Target, a DUF2314 domain-containing protein from Chryseobacterium: MNKNILSLLSVLVFAFCTGQSNNVKEKKTEQEKYLENAIYQISSRDKGMIAAIETARKTFYKFENALKSGNPNFKNFGLKKAFKSDQGDEFLWISPVLYSKELNKYAGTVNSPPVYTKEVKHDEVVEIEKNEISDWIYFDNGILQGGYTIRILRDRMTKEERKEFDEKSGYKFE

Starting design, a 66-residue minibinder: MDDDEREVALRRGIERIWDEAERVIEEGGMSDEEAAVLREVVFRILLKLLLEFRRSNGEPPERLSF

Computed backbone of the complex, before any changes:
């Protein structure tokens, strides 16, 4: 197991253990701040984030077509959903995802440990209606598709922060 | 077969299992209530199977934490 994979696992554990750090807490970068703070409220009318969520919903048919295609180049399908907490909505990625036409529903498993919400636990199976999604992703030959909420956060980073973010996440955007 | 092709093959296998469950429901004369229960159970089992398969083949996309 190379150190890059271990570093990515450390980021996920860090986000799970809010306030705890196996790294220096006072030296958090903007990237680590975004990664650690998976919980946010759209409380200040963040127009960029609201628009990103709307774009994700309007383009959801692309996710649906890709998932149903069986194309071997399309992998790692995920959906983002809000869960209620006493700190506001906590947005969590749901992966893997399956669709049932007969049940007319998507379902998936919570991909990371919640920090605040008590509605779900890591690996719990949850159902997702189309109007409940906040974002969607899949990878086409390793290149991220969708991820509009990821992209808006990444657009707010400096050039150096984006480089570090891309290296740590392993995401390819083009 | 590499890991990527293996995941695609698993998803296709899951789809075939789902189709067989639907065939049994339709041909078995189940009530709507019985069919709904069976569909829910099979769907959840297949999802957990997919999750366990991805975990046994390495790290899933935990990079999605933000």
């Amino acid at each position: 197991m190379n150190k890059n994979i271990l570093s990515l696992l450390s980021v996920l554990v860090f986000a799970f253990c809010t306030g705890q750090s196996n790294n220096v807490k006072e030296k958090k970068t903007e990237q680590e701040k975004y990664l650690e703070n998976a919980i946010y409220q759209i409380s200040s009318r963040d127009k960029g984030m609201i628009a990103a969520i709307e774009t994700a919903r309007k383009t959801f048919y692309k996710f649906e077509n890709a998932l149903k295609s069986g194309n071997p180049n399309f992998k790692n399908f995920g959906l983002k959903k809000a869960f209620k907490s006493d700190q506001g909505d906590e947005f969590l990625w749901i992966s893997p995802v399956l669709y049932s036409k007969e049940l007319n529903k998507y379902a998936g498993t919570v991909n990371s440990p919640p920090v605040y919400t008590k509605e779900v636990k890591h690996d719990e199976v949850v159902e997702i209606e189309k109007n409940e999604i906040s974002d969607w992703i899949y990878f086409d030959n390793g290149i991220l598709q969708g991820g509009y909420t990821i992209r808006i956060l990444r657009d707010r980073m400096t050039k150096e922060e984006r480089k570090e973010f891309d290296e740590k996440s392993g995401y390819k955007f083009e | 077969m590499d890991d990527d092709e293996r995941e695609v093959a698993l998803r296709r296998g899951i789809e075939r299992i789902w189709d067989e469950a639907e065939r049994v429901i339709e041909e078995g004369g189940m009530s709507d209530e019985e069919a709904a229960v069976l569909r829910e159970v099979v769907f959840r089992i297949l999802l957990k199977l997919l999750l366990e398969f991805r975990r046994s083949n390495g790290e899933p996309p935990e990079r999605l934490s933000f």

The site centered on a hydrophobic patch formed by the target's strand residues P96, L98, A107 and V125, bordered by the charged E102, K105, D123 and E127. The binder's second helix covered it with F43, L47, L50 and L51. Its first helix ran from target K75 to E102, and its tail reached target W93 and Y171. All structures here were modelled, and every effect on binding is a prediction drawn from them, not a measurement.

The first step, R54Y, left the ranking about level. Late in the binder's second helix, arginine had hydrogen-bonded to target S95, whereas tyrosine rested against P96. Binder E7 gained contact with target K75, but L51 and the binder's tail lost contacts. The starting design was retained.

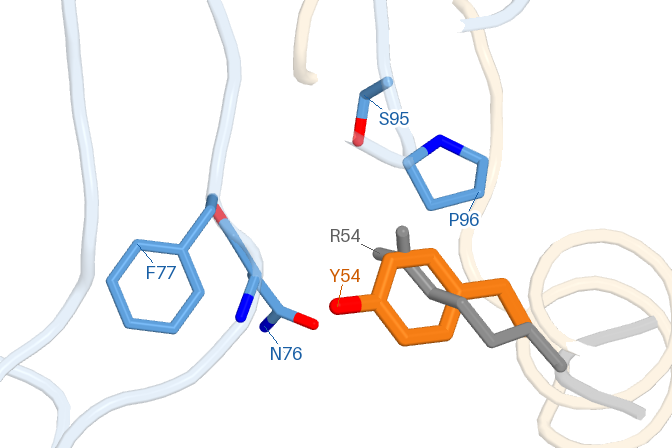
R54Y beside target N76, F77, S95 and P96, with the old side chain gray, the new one orange and target residues blue. Only one of the repeated predictions is pictured each time, with dashes for its possible hydrogen bonds; the text goes by what most predictions agree on, which may be fewer bonds.

R11F/P61L/F66V was predicted to bind worse. Binder R11, in the first helix, had donated a hydrogen bond to the backbone of target V97, which a phenylalanine side chain cannot do. In the tail, P61 had made a backbone hydrogen bond to target N111, and F66 had nestled against target I150, F165 and Y171. The variant could not be placed reliably, so the cause remained open.

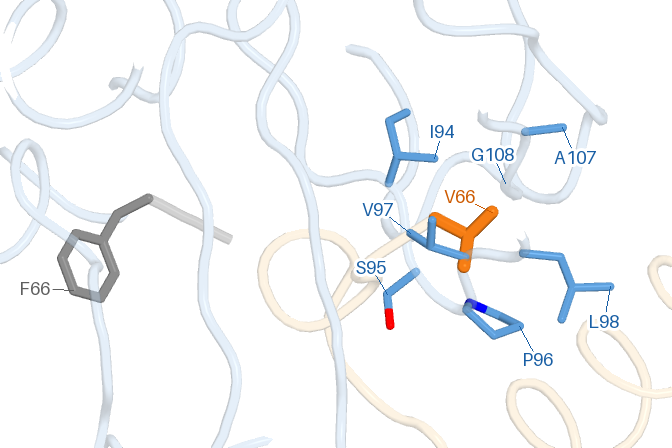
F66V overlaid on the earlier pose, with target residues including P96, L98 and A107.

With E7A/K48N/E62I, the modelled interface deteriorated. Binder E7 had only grazed target N76, and E62 in the tail had no regular partner, but K48 in the second helix had leaned on target V125. Shortening that lysine may have cost packing, although the variant's position was too uncertain to tell.

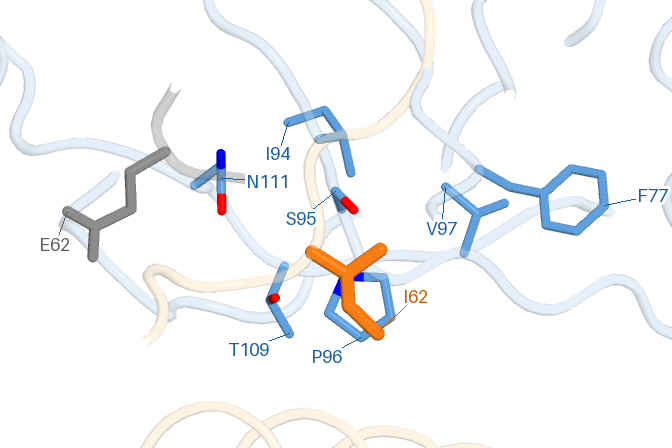
E62I overlaid on the earlier pose, with target residues including F77, S95 and N111.

R39M/L50Y/R63G ranked worse. Binder R39 had contacted target E102 and L103, L50 had covered target P96 and L98, and R63 had engaged target Y171. Tyrosine could have crowded the central patch, or glycine loosened the tail, but there was no dependable pose to support either inference.

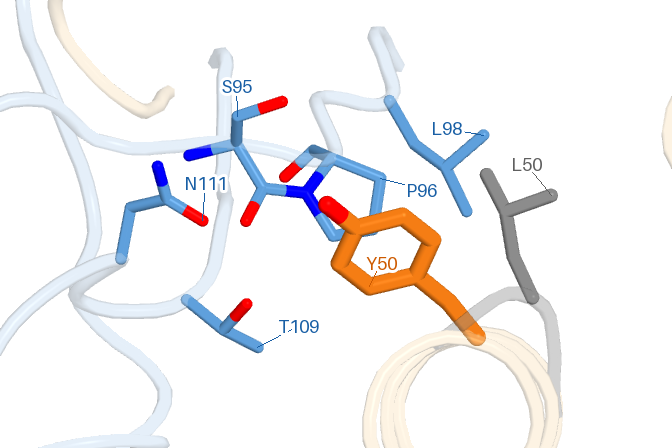
L50Y overlaid on the earlier pose, with target S95, P96, L98, T109 and N111.

D4G/P61L/F66R made little difference to the ranking and was not kept. It removed the acid that linked the binder's first helix to target K75 by a salt bridge, along with the tail's proline and aromatic ring. The model did not settle on a placement, leaving this tolerance unexplained.

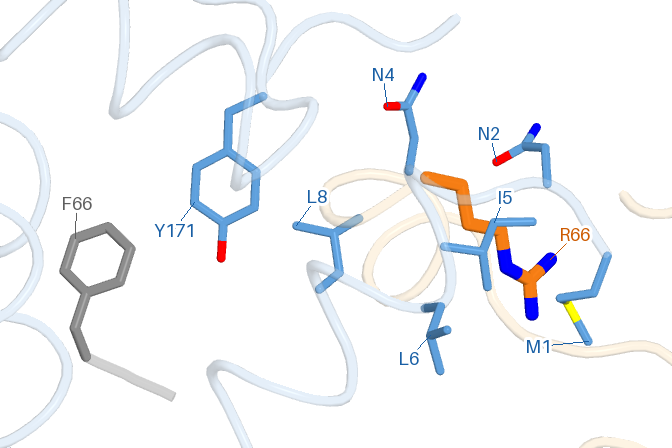
F66R overlaid on the earlier pose, with target residues including I5, L8 and Y171.

R63Y was predicted to bind about as well as the starting design, which remained the best design so far. This tail position exchanged its packing and backbone hydrogen bond with target Y171 for packing against W93 and I137. Meanwhile binder L64 left target I137, and binder F66 lost its hydrogen bond to target W93, so the tail seemed merely to redistribute its contacts.

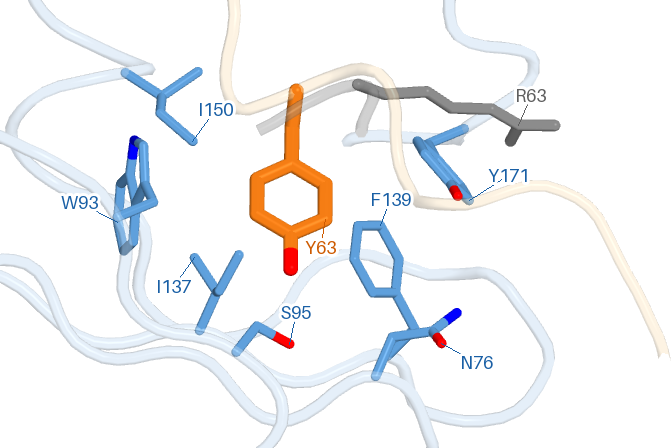
R63Y among target residues including W93, I137 and Y171.

E22L/R39Q/F66W made the modelled interface deteriorate. Binder E22 had sat close to the like-charged target E102, so a neutral residue could have eased repulsion. However, the same step replaced the arginine next to target E102 and enlarged the binder's terminal ring. With no trustworthy pose, these effects could not be separated.

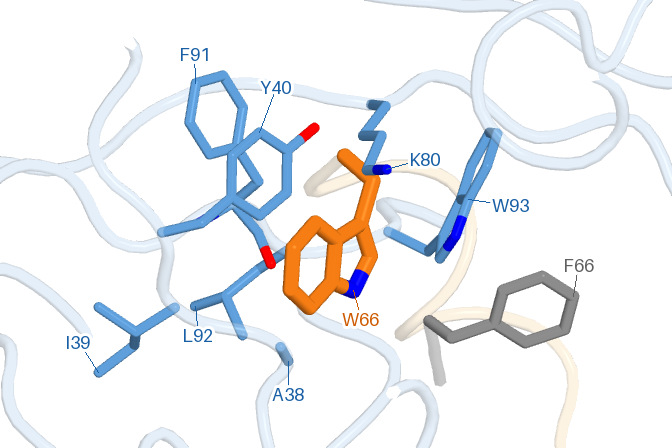
F66W overlaid on the earlier pose, with target residues including Y40, F91 and W93.

I14F/E40R/S65R ranked better and became the best design so far. In the second helix, E40 had paired with target K105 while lying near the acidic E127. Binder R40 instead formed a salt bridge with target E127 and touched L103. The larger binder F14 still met target L98, while R65 only brushed the target. Turning repulsion into attraction was a plausible reason for the gain, though no substitution was tested alone. Binder R11 and W18 lost their hydrogen bonds in the process.

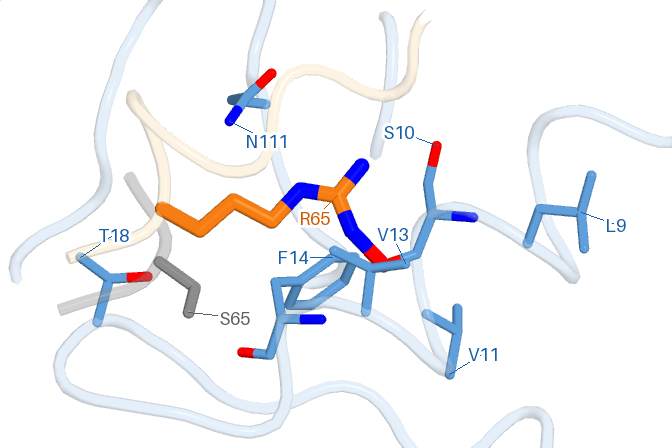
S65R with target residues including V13, F14, T18 and N111.

P61L, now on its own, was predicted to bind worse. By this stage the tail's proline had no lasting target contact, whereas leucine reached target N76 and F139 and made a backbone hydrogen bond to N111. The binder also shifted, bringing its E22 close to the charge of target E102. That repulsion, or a more flexible tail, may have outweighed the added contacts.

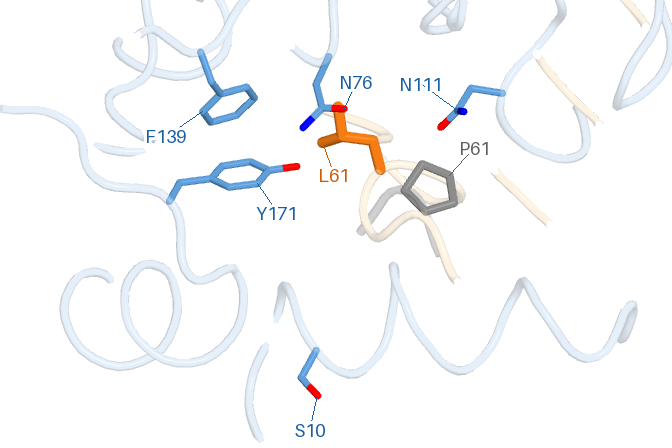
P61L with target S10, N76, N111, F139 and Y171.

L51A ranked worse. From the second helix, leucine had spanned target P96, T109 and D123, a surface that a methyl group could only partly cover. Lost packing may have mattered with these particular neighbors, but the variant's placement was unreliable.

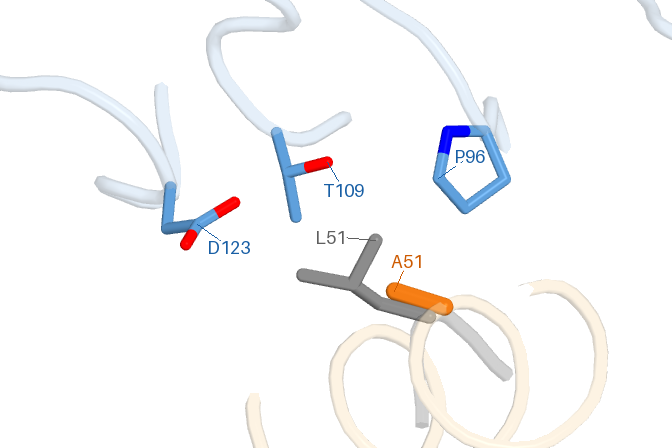
L51A with target P96, T109 and D123.

With L47V/L51A/F66K, the modelled interface improved, and all three were carried forward. Binder V47 kept the contacts with target L98, A107, G108 and V125, and A51 still reached target P96 and T109. Binder position 66 traded packing on target C17 and F165 for a backbone hydrogen bond to W93. The binder moved, and its R44 and W18 gained hydrogen bonds to the target's V125 backbone and E102, respectively. Since L51A alone had ranked worse, context mattered: trimming adjacent helical turns together may have let the helix reseat, though the tail could also have contributed.

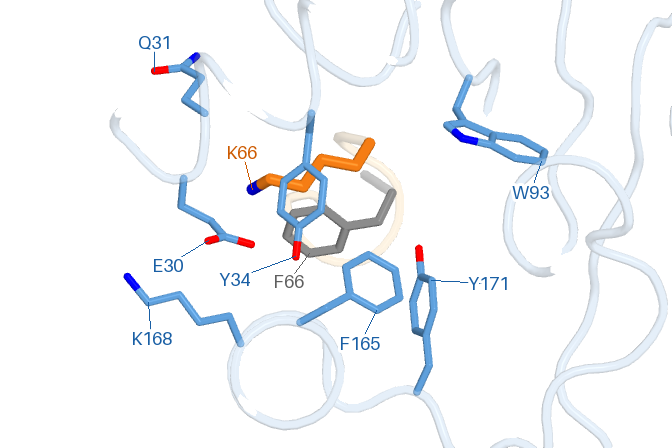
F66K with target residues including W93, F165 and Y171.

R54Y, tried on this new background, was predicted to bind better and was kept. As before, a hydrogen bond to target S95 gave way to a ring against P96, while the binder shifted and its L64 left target W93 and I137. Aromatic rings pack well on proline. Because the same substitution had earlier been neutral, its benefit perhaps depended on how the trimmed helix sat.

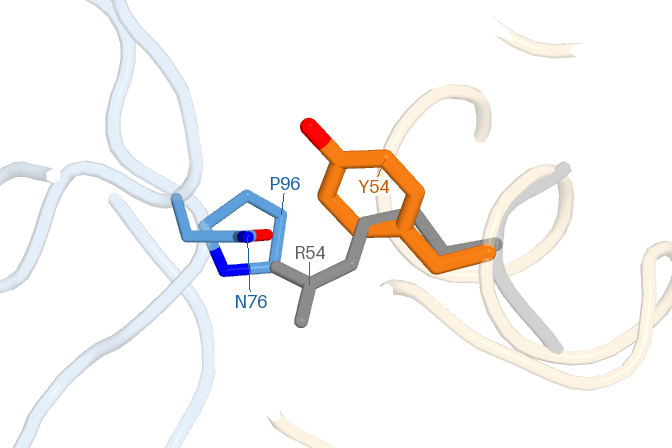
R54Y with target N76 and P96, the old binder overlaid on the new pose.

F14K ranked far worse. Both side chains reached from the first helix to target L98, although the pose changed. The likely cost was replacing a broad nonpolar ring with a charged group beside a leucine, where it would lose water without gaining a partner.

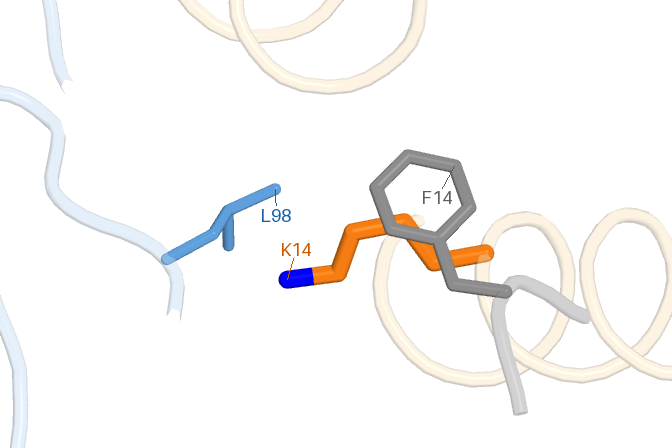
F14K beside target L98.

W18M improved the modelled interface and gave a new best design so far. The first-helix tryptophan had lain against target S100 and E102 and hydrogen-bonded to the latter, while methionine kept only the packing on E102. The binder shifted, and its R11 regained the hydrogen bond to the backbone of target V97. A slimmer, flexible side chain may have let the helix fit better, even though binder D19 now approached target E102.

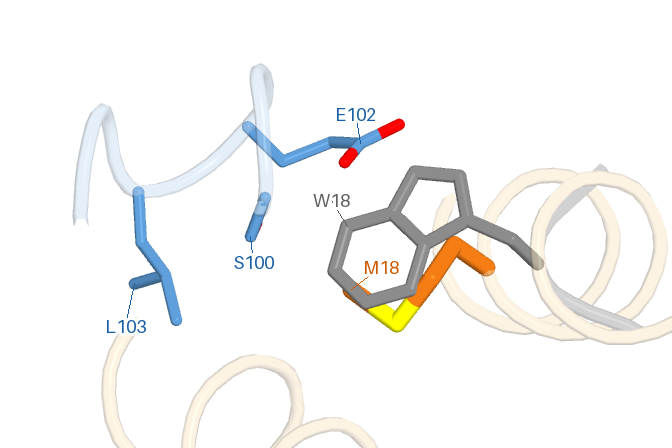
W18M with target S100, E102 and L103.

P61L, applied to this design, left predicted binding essentially unchanged and was dropped. Proline's backbone hydrogen bond to target N111 gave way to glancing contact with S95 and N111 as the pose moved. Leucine had thus offered no predicted gain in any background tried.

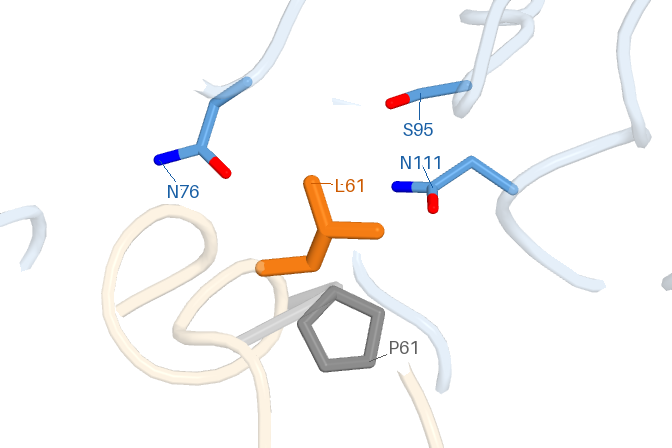
P61L with target N76, S95 and N111.

S56E ranked about the same and was not adopted. Neither serine nor glutamate, late in the second helix, held a contact with the target, which probably explained why the added charge mattered little.

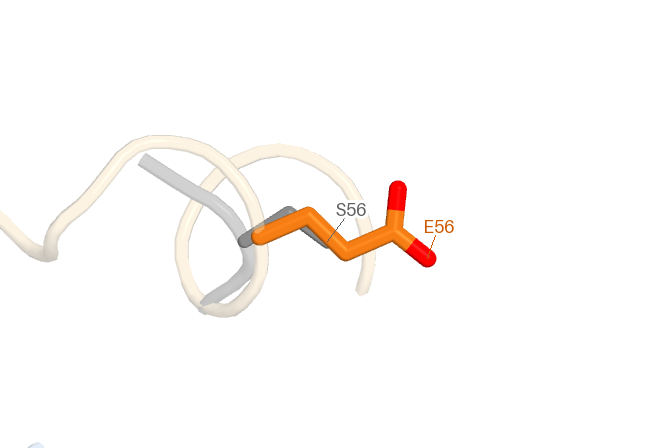
S56E, with no target residue close enough to be drawn.

After E59L, the modelled interface was no better or worse, and the substitution was set aside. The tail's glutamate had skimmed target N76, and leucine found no consistent partner for its hydrophobic side chain.

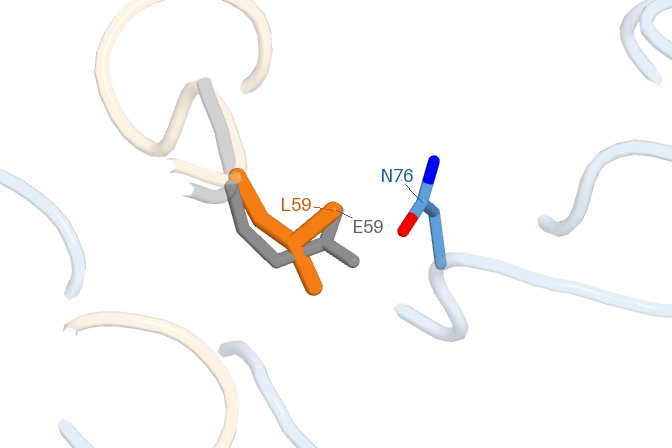
E59L with target N76.

The best design overall carried I14F/W18M/E40R/L47V/L51A/R54Y/S65R/F66K. It ranked far better than the start, though its interface was predicted with only moderate confidence.

Final design: MDDDEREVALRRGFERIMDEAERVIEEGGMSDEEAAVLRRVVFRILVKLLAEFYRSNGEPPERLRK

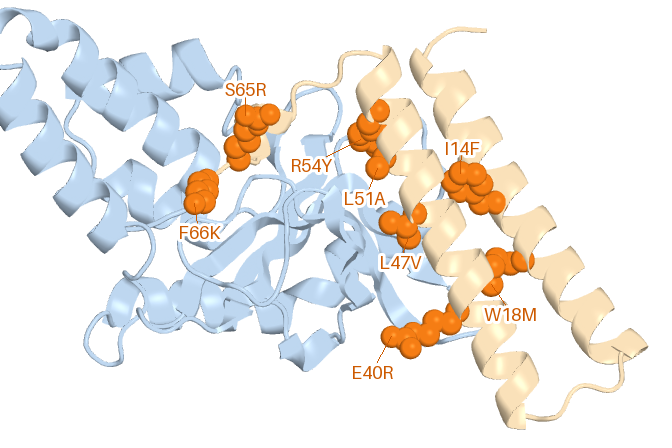
The whole final complex, with the target pale blue, the binder pale orange and side chains that differ from the start as orange spheres.

The predictions favored a nonpolar helical face over the target's strands. Binder F43, never varied, spread across target L98 to S100 and K105 to A107. Binder V47 met target L98 and V125, while L50, A51 and Y54 gathered around target P96. Small residues at binder positions 47 and 51 were favored as a set with K66, and tyrosine at 54 only afterward. On the first helix, the models preferred a hydrophobic residue at 14 and methionine over tryptophan at 18.

At the rim, the favored design offered basic side chains to acids, with binder R40 and R44 pairing with target E127 and binder R55 with target D123. Tail contacts varied between models and were a weaker guide. The predictions argued most strongly against lysine at binder position 14, next to target L98. They also disfavored shrinking binder L51 alone, and gave no reason to replace its P61 with leucine.